Antibody variants against a Bradyrhizobium ArsR family transcriptional regulator

Target sequence: MEAPTPGMQNPLRQARLYGYLIEREGALFHPGGSHPLCSAGMTRRMIEAGWLVKAGDRYELTPQAQERIAPRAMSSG

Starting antibody Fv: VH: QVQLVQSGAEVKKPGASVKVSCKASGYTFTGNVMHWVRQAPGQGLEWMGYIFPGYGWAKYNEKFRGKATMTSDTSASTAYMELSSLRSDDTAVYYCAREAKLSAAFDYWGQGTTVTVSS VL: DIVMTQSPSTLSASVGDRVTITCKASQDIGRYLAWYQQKPGKAPKLLISDATKLQSGVPSRFSGSGSGTEFTLTISSLQPDDFATYFCQQDYSIVWTFGQGTKLEIK

The predicted pose of the binder on its target:
């Protein structure tokens, strides 16, 4: 599995943080979010590349992606 | 079937502004990101930014921040780009282009709008 | 910004020739590269996405290859309709950038 592109980094980190993402009107959001994380086209690229899977109305990290995307530790400063 | 139809050519004086429109048809307007690309005479293509039409949220190439303003009207299925404080080096053809659903490439383009800035 | 450099800048060829246009990225962009065709006075037309995926309606004589930093567009048997300018574009980054173009002219 290749490294995520720059455009994938934030959506994948949010998927790891919130456990899933949701799609509304051609854009992807974290639960409770009000601003889009990425486009539908980027979502499809993440699915095709093995980063996300659609599970019902939710988009979740694949097991392989979960191993590669660790939650960022809170840093002081 | 997918079609992007842009407004007509514009001739402007330095210091003026211009608003280019891009009317979409043949797909759900809010379902795809809309990009703007410029091409100066005899030159290559330069990405300016994009908008999520349903939310009005835009991201700009930093080169055009403050110069370009991207908006949309979902009821008219139309994207807009306004250029302010025009200078002669803003003379170019401006394209709207739809981001594809399966990649971040641009699968359909408007016919282009020529903006000429001359004293 | 990721710089995309095409070669050659101009290519003269005859109908029936096999032509190859190259595109080099200033960094590894994986497979996230598109090719466009542009004729004078017209908008660009998407030919290939993700380095190798031919768009619907594009003739099979067009093909793309490469990954990482070097990519090629090949036209296997040049037709009169193929004389145009060709651009590569990376869509790896959050700032989209294009190559400077390759003008394909009739010899």
């Amino acid at each position: 599995m290749e490294a995520p592109t720059p455009g994938m980094q934030n959506p994948l980190r949010q998927a790891r943080l919130y456990g899933y993402l949701i799609e509304r009107e051609g854009a992807l959001f974290h639960p409770g979010g009000s601003h889009p994380l990425c486009s539908a086209g980027m979502t499809r690229r993440m699915i095709e590349a093995g980063w996300l899977v659609k599970a019902g109305d939710r988009y979740e990290l694949t097991p392989q992606a979960q191993e590669r995307i660790a939650p960022r530790a809170m840093s002081s400063g | 079937q997918v079609q992007l139809v842009q407004s007509g050519a514009e001739v402007k004086k330095p210091g003026a502004s211009v608003k280019v429109s891009c009317k979409a048809s043949g797909y759900t307007f809010t379902g795809n990101v809309m990009h703007w690309v410029r091409q100066a005479p005899g030159q290559g293509l330069e990405w300016m930014g994009y908008i999520f039409p349903g939310y009005g949220w835009a991201k700009y190439n930093e080169k055009f921040r403050g110069k370009a303003t991207m908006t949309s009207d979902t009821s008219a299925s139309t994207a807009y780009m306004e250029l302010s404080s025009l200078r002669s080096d803003d003379t170019a053809v401006y394209y709207c282009a739809r981001e594809a659903k399966l990649s971040a490439a641009f699968d359909y383009w408007g016919q282009g709008t020529t903006v000429t800035v001359s004293s | 910004d990721i710089v995309m450099t095409q070669s050659p800048s101009t290519l003269s060829a005859s109908v029936g020739d096999r032509v190859t246009i190259t595109c080099k990225a200033s960094q590894d962009i994986g497979r996230y590269l598109a090719w466009y065709q542009q004729k004078p006075g017209k908008a660009p037309k998407l030919l290939i996405s993700d380095a190798t995926k031919l768009q619907s309606g594009v003739p099979s004589r067009f093909s793309g290859s490469g990954s990482g930093t070097e990519f090629t567009l090949t036209i296997s048997s040049l037709q009169p309709d193929d004389f145009a300018t060709y651009f590569c574009q990376q869509d790896y980054s959050i700032v989209w950038t294009f190559g400077q173009g390759t003008k394909l002219e009739i010899k």

The site on this regulator has a strand-and-loop face, around R24 to F29 and S34 to S39, and a helical face bearing M42, R44, R45 and E48, with T5 and P6 nearby. Binder residues are marked VH (heavy chain) or VL (light chain) and numbered sequentially along each chain; unmarked residues belong to the target. All structures and binding effects here are computed, not measured. Each design is compared with its parent, the best design so far.

1. Q: VH G54 grazes target E25, and VL R31 grazes E2 and E48. Would VH G54A with VL R31Q make the binder better? A: Probably not; it looks far worse, and the parent stays. No reliable binding pose emerges. The VH loop may need glycine's small size or flexibility, or losing the VL positive charge may matter.

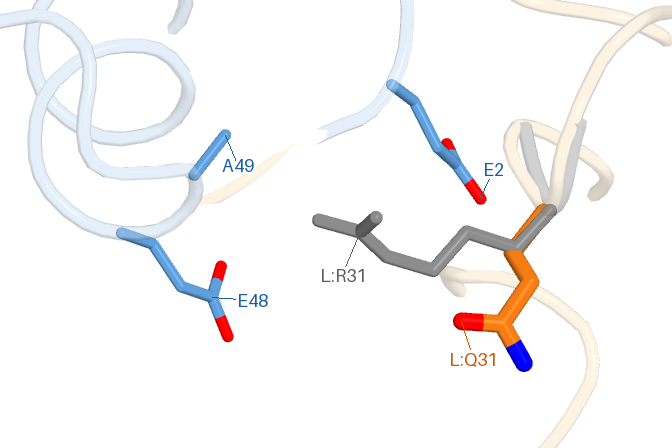
VL R31Q laid onto the parent's pose, with the old side chain gray, the new one orange, and target E2, E48 and A49 blue. Throughout, dashed lines are the polar contacts of just the one model drawn; a bond that most other predictions lack is treated as absent in the text.

2. Q: VH A104 brushes target R45, while VL S93 has no steady contact. Is the variant with VH A104W and VL S93L predicted to bind more strongly? A: No, it appears far weaker and is dropped. The complex cannot be placed with confidence. Tryptophan may crowd the target helix, though neither change is tested alone.

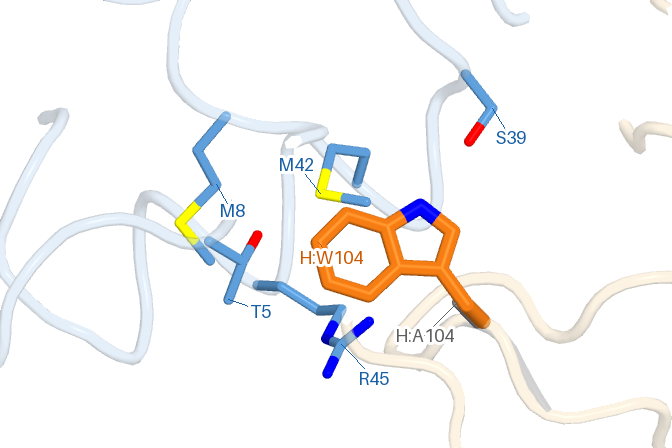
VH A104W laid onto the parent's pose, near target M8, M42 and R45.

3. Q: VL R31 only skims target E2 and E48. Is binding impaired by VL R31K? A: No, predicted binding is preserved, but without a gain the parent stays. The lysine forms a salt bridge with E48, and VH W57 picks up contact with H35. These additions bring no evident benefit.

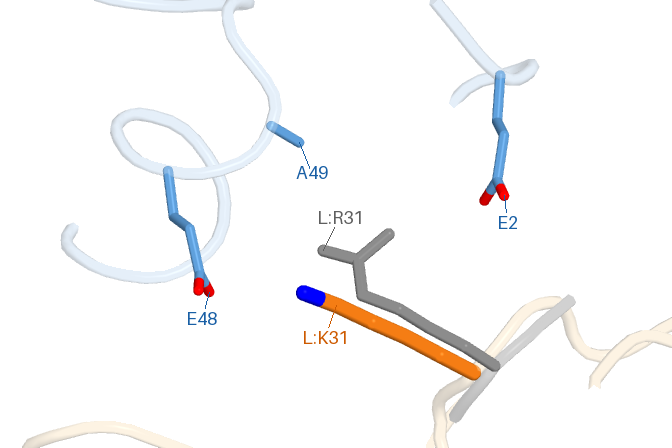
VL R31K beside target E2, E48 and A49.

4. Q: VH F52 rests against target A27, P36, C38 and S39, while VH K101 lightly touches A40, G41 and R44. Do VH F52V and VH K101S give a better binder than the parent? A: No, the design is predicted to be far poorer and is set aside. Its pose is uncertain. Valine probably cannot cover the surface that the ring does, although the serine may also contribute.

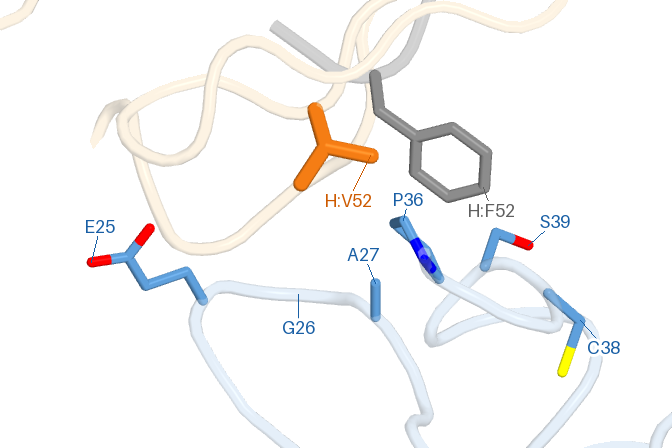
VH F52V with target A27, P36, C38 and S39.

5. Q: VH L102 lies against target R44, and VH S103 grazes G41 and R45. After VH L102D and VH S103N, does binding go down? A: No, it is predicted to go up, and this becomes the parent. Both new residues touch the helix only lightly, but VH K101 gains a backbone-to-backbone hydrogen bond with G41, and VH W57 meets H35. A negative charge may suit the neighboring R44 and R45, or the loop may settle differently; the credit belongs to the pair.

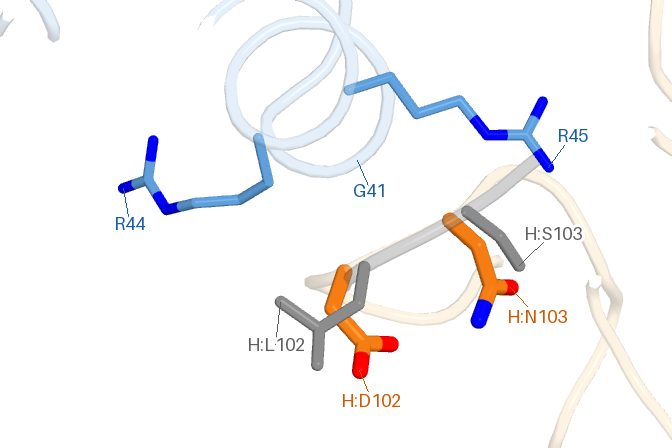
VH L102D and VH S103N beside target G41, R44 and R45.

6. Q: The VH F52 ring covers target A27, P36, C38 and S39. Would VH F52I improve the binder? A: Probably not; it looks much worse and is not kept. No dependable pose is found. Isoleucine is also hydrophobic, which suggests that this patch needs the ring's size or flat shape too.

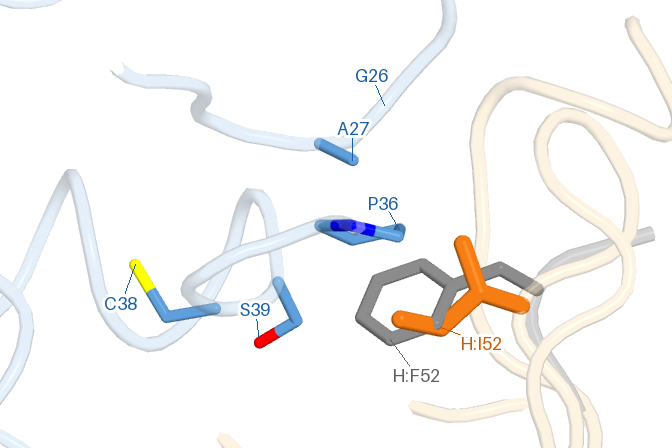
VH F52I laid onto the parent's pose, against target A27, P36, C38 and S39.

7. Q: VH F52M puts a flexible side chain in place of the ring on that same patch. Is this variant predicted to bind more strongly? A: No, it appears to bind far more weakly, so the phenylalanine stays. The model reaches no convincing complex. Methionine has the length, but presumably lacks the rigid aromatic face that fits against P36.

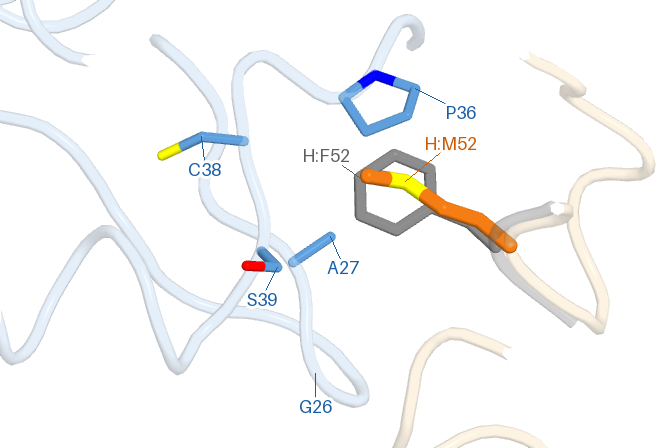
VH F52M with target A27, P36, C38 and S39.

8. Q: VL Y32 leans on target T5 and R45. Is binding impaired by VL Y32Q? A: Yes, severely in the prediction, and the parent stands. The pose becomes unreliable. An aromatic ring can lie against arginine's flat, charged end, and glutamine is probably a poor substitute.

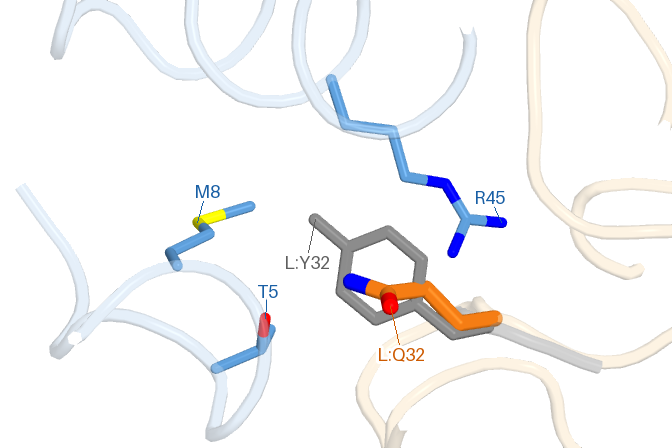
VL Y32Q laid onto the parent's pose, near target T5, M8 and R45.

9. Q: VH K101 shares a backbone hydrogen bond with target G41. Is the VH K101Y version a better binder than the parent? A: Yes, it is predicted to be better and is carried forward. Tyrosine keeps that bond, nestles against A40 and R44, and hydrogen-bonds to R44. The added contact likely helps, as may removing a positive charge beside an arginine.

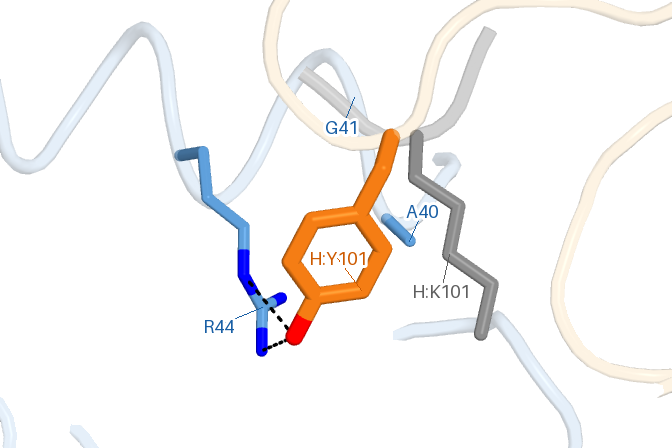
VH K101Y beside target A40, G41 and R44.

10. Q: VH G54 skims target E25, while VL D91 holds R45 through a salt bridge and a backbone hydrogen bond. Does binding fall after VH G54Y and VL D91I? A: Yes, predicted binding falls sharply, and both are discarded. No trustworthy pose remains. Isoleucine cannot form the salt bridge, and tyrosine may crowd the target loop; either could be responsible.

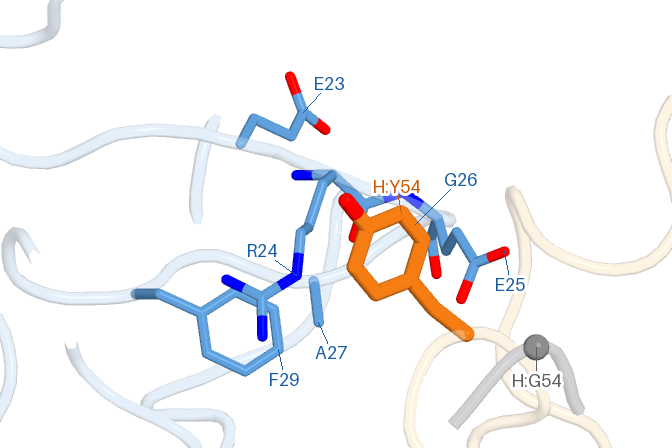
VH G54Y laid onto the parent's pose, near target R24, E25, G26 and F29.

11. Q: VL D91 pairs with target R45. Would VL D91G alone make the binder better? A: Probably not; it looks far worse, so the aspartate stays. The binder has no well-defined placement. Losing the charge partner for R45 is the likely cause, consistent with design 10, though glycine may also loosen the loop.

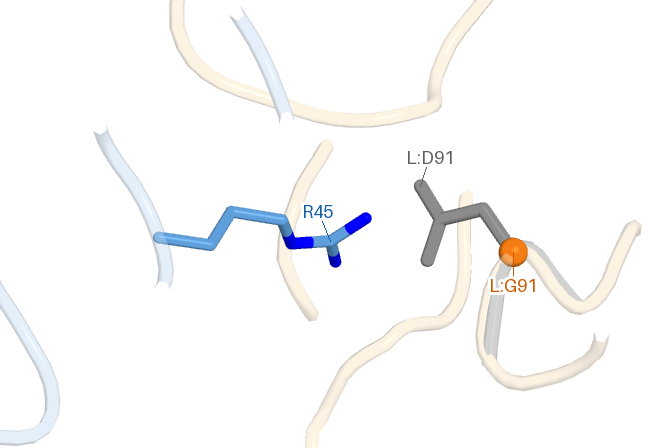
VL D91G beside target R45.

12. Q: In the current parent, VH W57 sits on target P36, and VL R31 forms a salt bridge with E48. Are VH W57T and VL R31K together predicted to strengthen binding? A: No, it appears far weaker, and the parent is retained. No credible pose results. Since VL R31K is neutral in design 3, suspicion falls on losing tryptophan's broad ring against the proline.

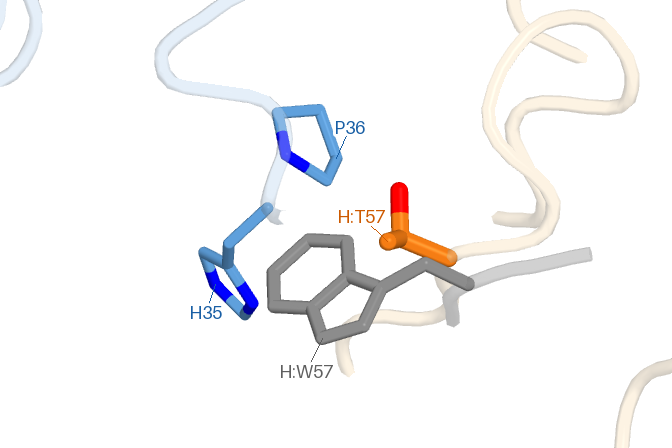
VH W57T laid onto the parent's pose, with target H35 and P36.

13. Q: VH Y55 lies across target F29, S34, H35 and P36 and hydrogen-bonds to the S34 backbone, while VL R31 pairs with E48. Is binding impaired by VH Y55Q with VL R31K? A: Not at all; predicted binding is enhanced, and both changes are kept. Glutamine hydrogen-bonds to the backbone of R24 and E25 while still touching F29 and P36, and lysine keeps the salt bridge. Given design 3, the amide's fit to the backbone is the likelier explanation, but it is not tested alone.

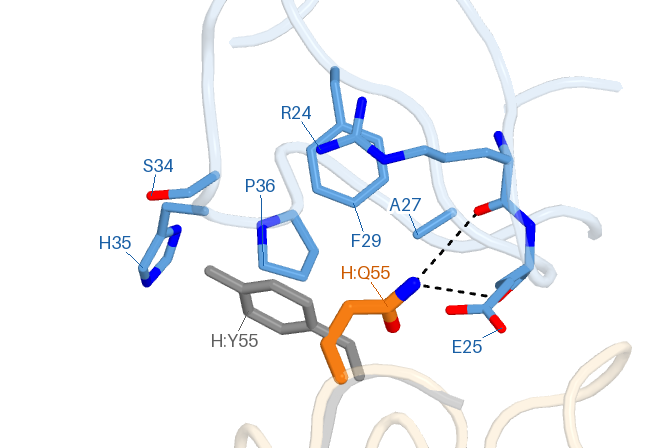
VH Y55Q among target R24, E25, F29, S34 and P36.

14. Q: VH A104 makes only glancing contact with target R45. Does VH A104T give a better binder than the parent? A: Yes, by prediction, and it becomes the new parent. Threonine presses against M42 and hydrogen-bonds to R45. Its methyl and hydroxyl groups seem to suit a small, partly polar space where the tryptophan of design 2 may not fit.

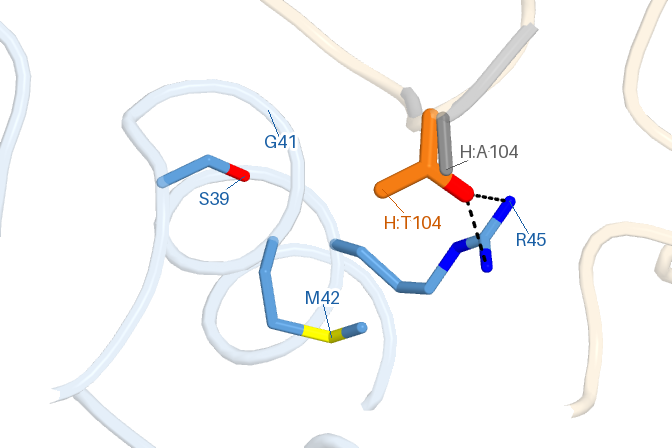
VH A104T with target S39, G41, M42 and R45.

15. Q: VH V33 rests on target S39, and VH E99 hydrogen-bonds to it. Does binding drop after VH V33T and VH E99D? A: Yes, a large drop is predicted, and neither is adopted. The pose is unresolved. The shorter aspartate may fail to reach S39, or threonine's hydroxyl may disturb the packing; the effects cannot be separated.

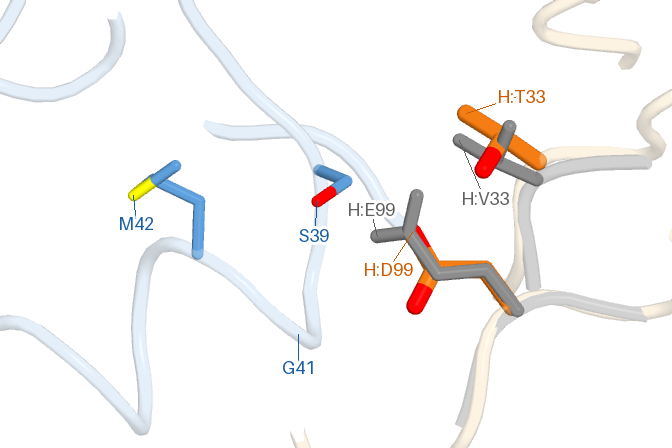
VH E99D and VH V33T laid onto the parent's pose, near target S39, G41 and M42.

16. Q: VL Y32 lies against target T5 and R45. Would VL Y32D make the binder better? A: Probably not; it looks much worse, and the parent stays. No reliable complex is modelled, although aspartate could in principle pair with arginine. Together with design 8, this suggests that the ring's packing matters more here than polarity or charge.

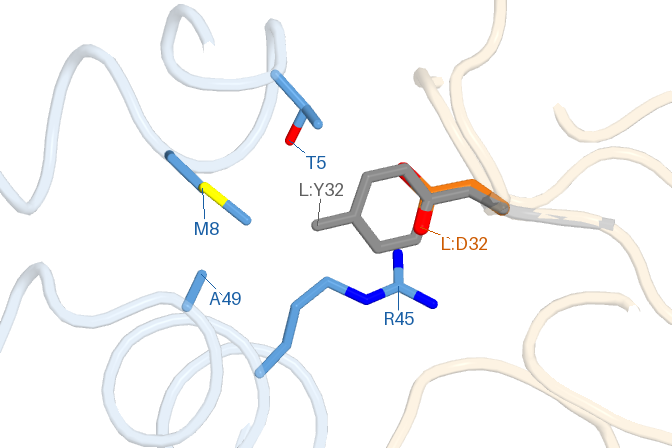
VL Y32D laid onto the parent's pose, near target T5, M8, R45 and A49.

Design 14 is the best overall and is predicted to bind far better than the start. It carries VH Y55Q, VH K101Y, VH L102D, VH S103N, VH A104T and VL R31K.

Its sequence: VH: QVQLVQSGAEVKKPGASVKVSCKASGYTFTGNVMHWVRQAPGQGLEWMGYIFPGQGWAKYNEKFRGKATMTSDTSASTAYMELSSLRSDDTAVYYCAREAYDNTAFDYWGQGTTVTVSS VL: DIVMTQSPSTLSASVGDRVTITCKASQDIGKYLAWYQQKPGKAPKLLISDATKLQSGVPSRFSGSGSGTEFTLTISSLQPDDFATYFCQQDYSIVWTFGQGTKLEIK

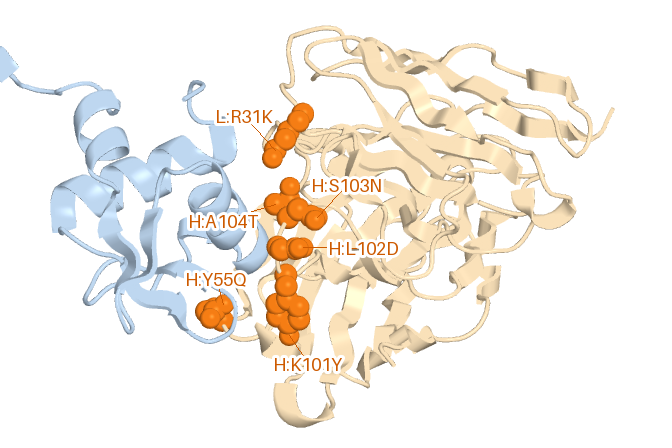
The whole final complex, with the target pale blue, the binder pale orange, and side chains that differ from the start as orange spheres.

On the target's strand-and-loop face, the predictions favor aromatic rings around P36: VH F52 and probably VH W57. They also favor glutamine at VH 55, which reaches the target backbone, and keeping VH V33 and VH E99 together at S39.

On the helical face, they favor surrounding R45 with the acids VL D50 and VL D91, the ring of VL Y32 and the small, polar VH T104. VL K31 and VL K53 pair with E48, while VL Y92 covers nearby T5 and P6. The VH D102 and VH N103 pair is preferred, with the aspartate resting on R44 in the final model. So is VH Y101, although its contacts from design 9 are not evident in that model.

The predictions argue against replacing the rings at VH 52 and VL 32 with non-aromatic side chains, or removing the acid at VL 91. Enlarging VH G54 and placing a bulky residue at VH 104 also look risky, though that evidence comes only from paired changes.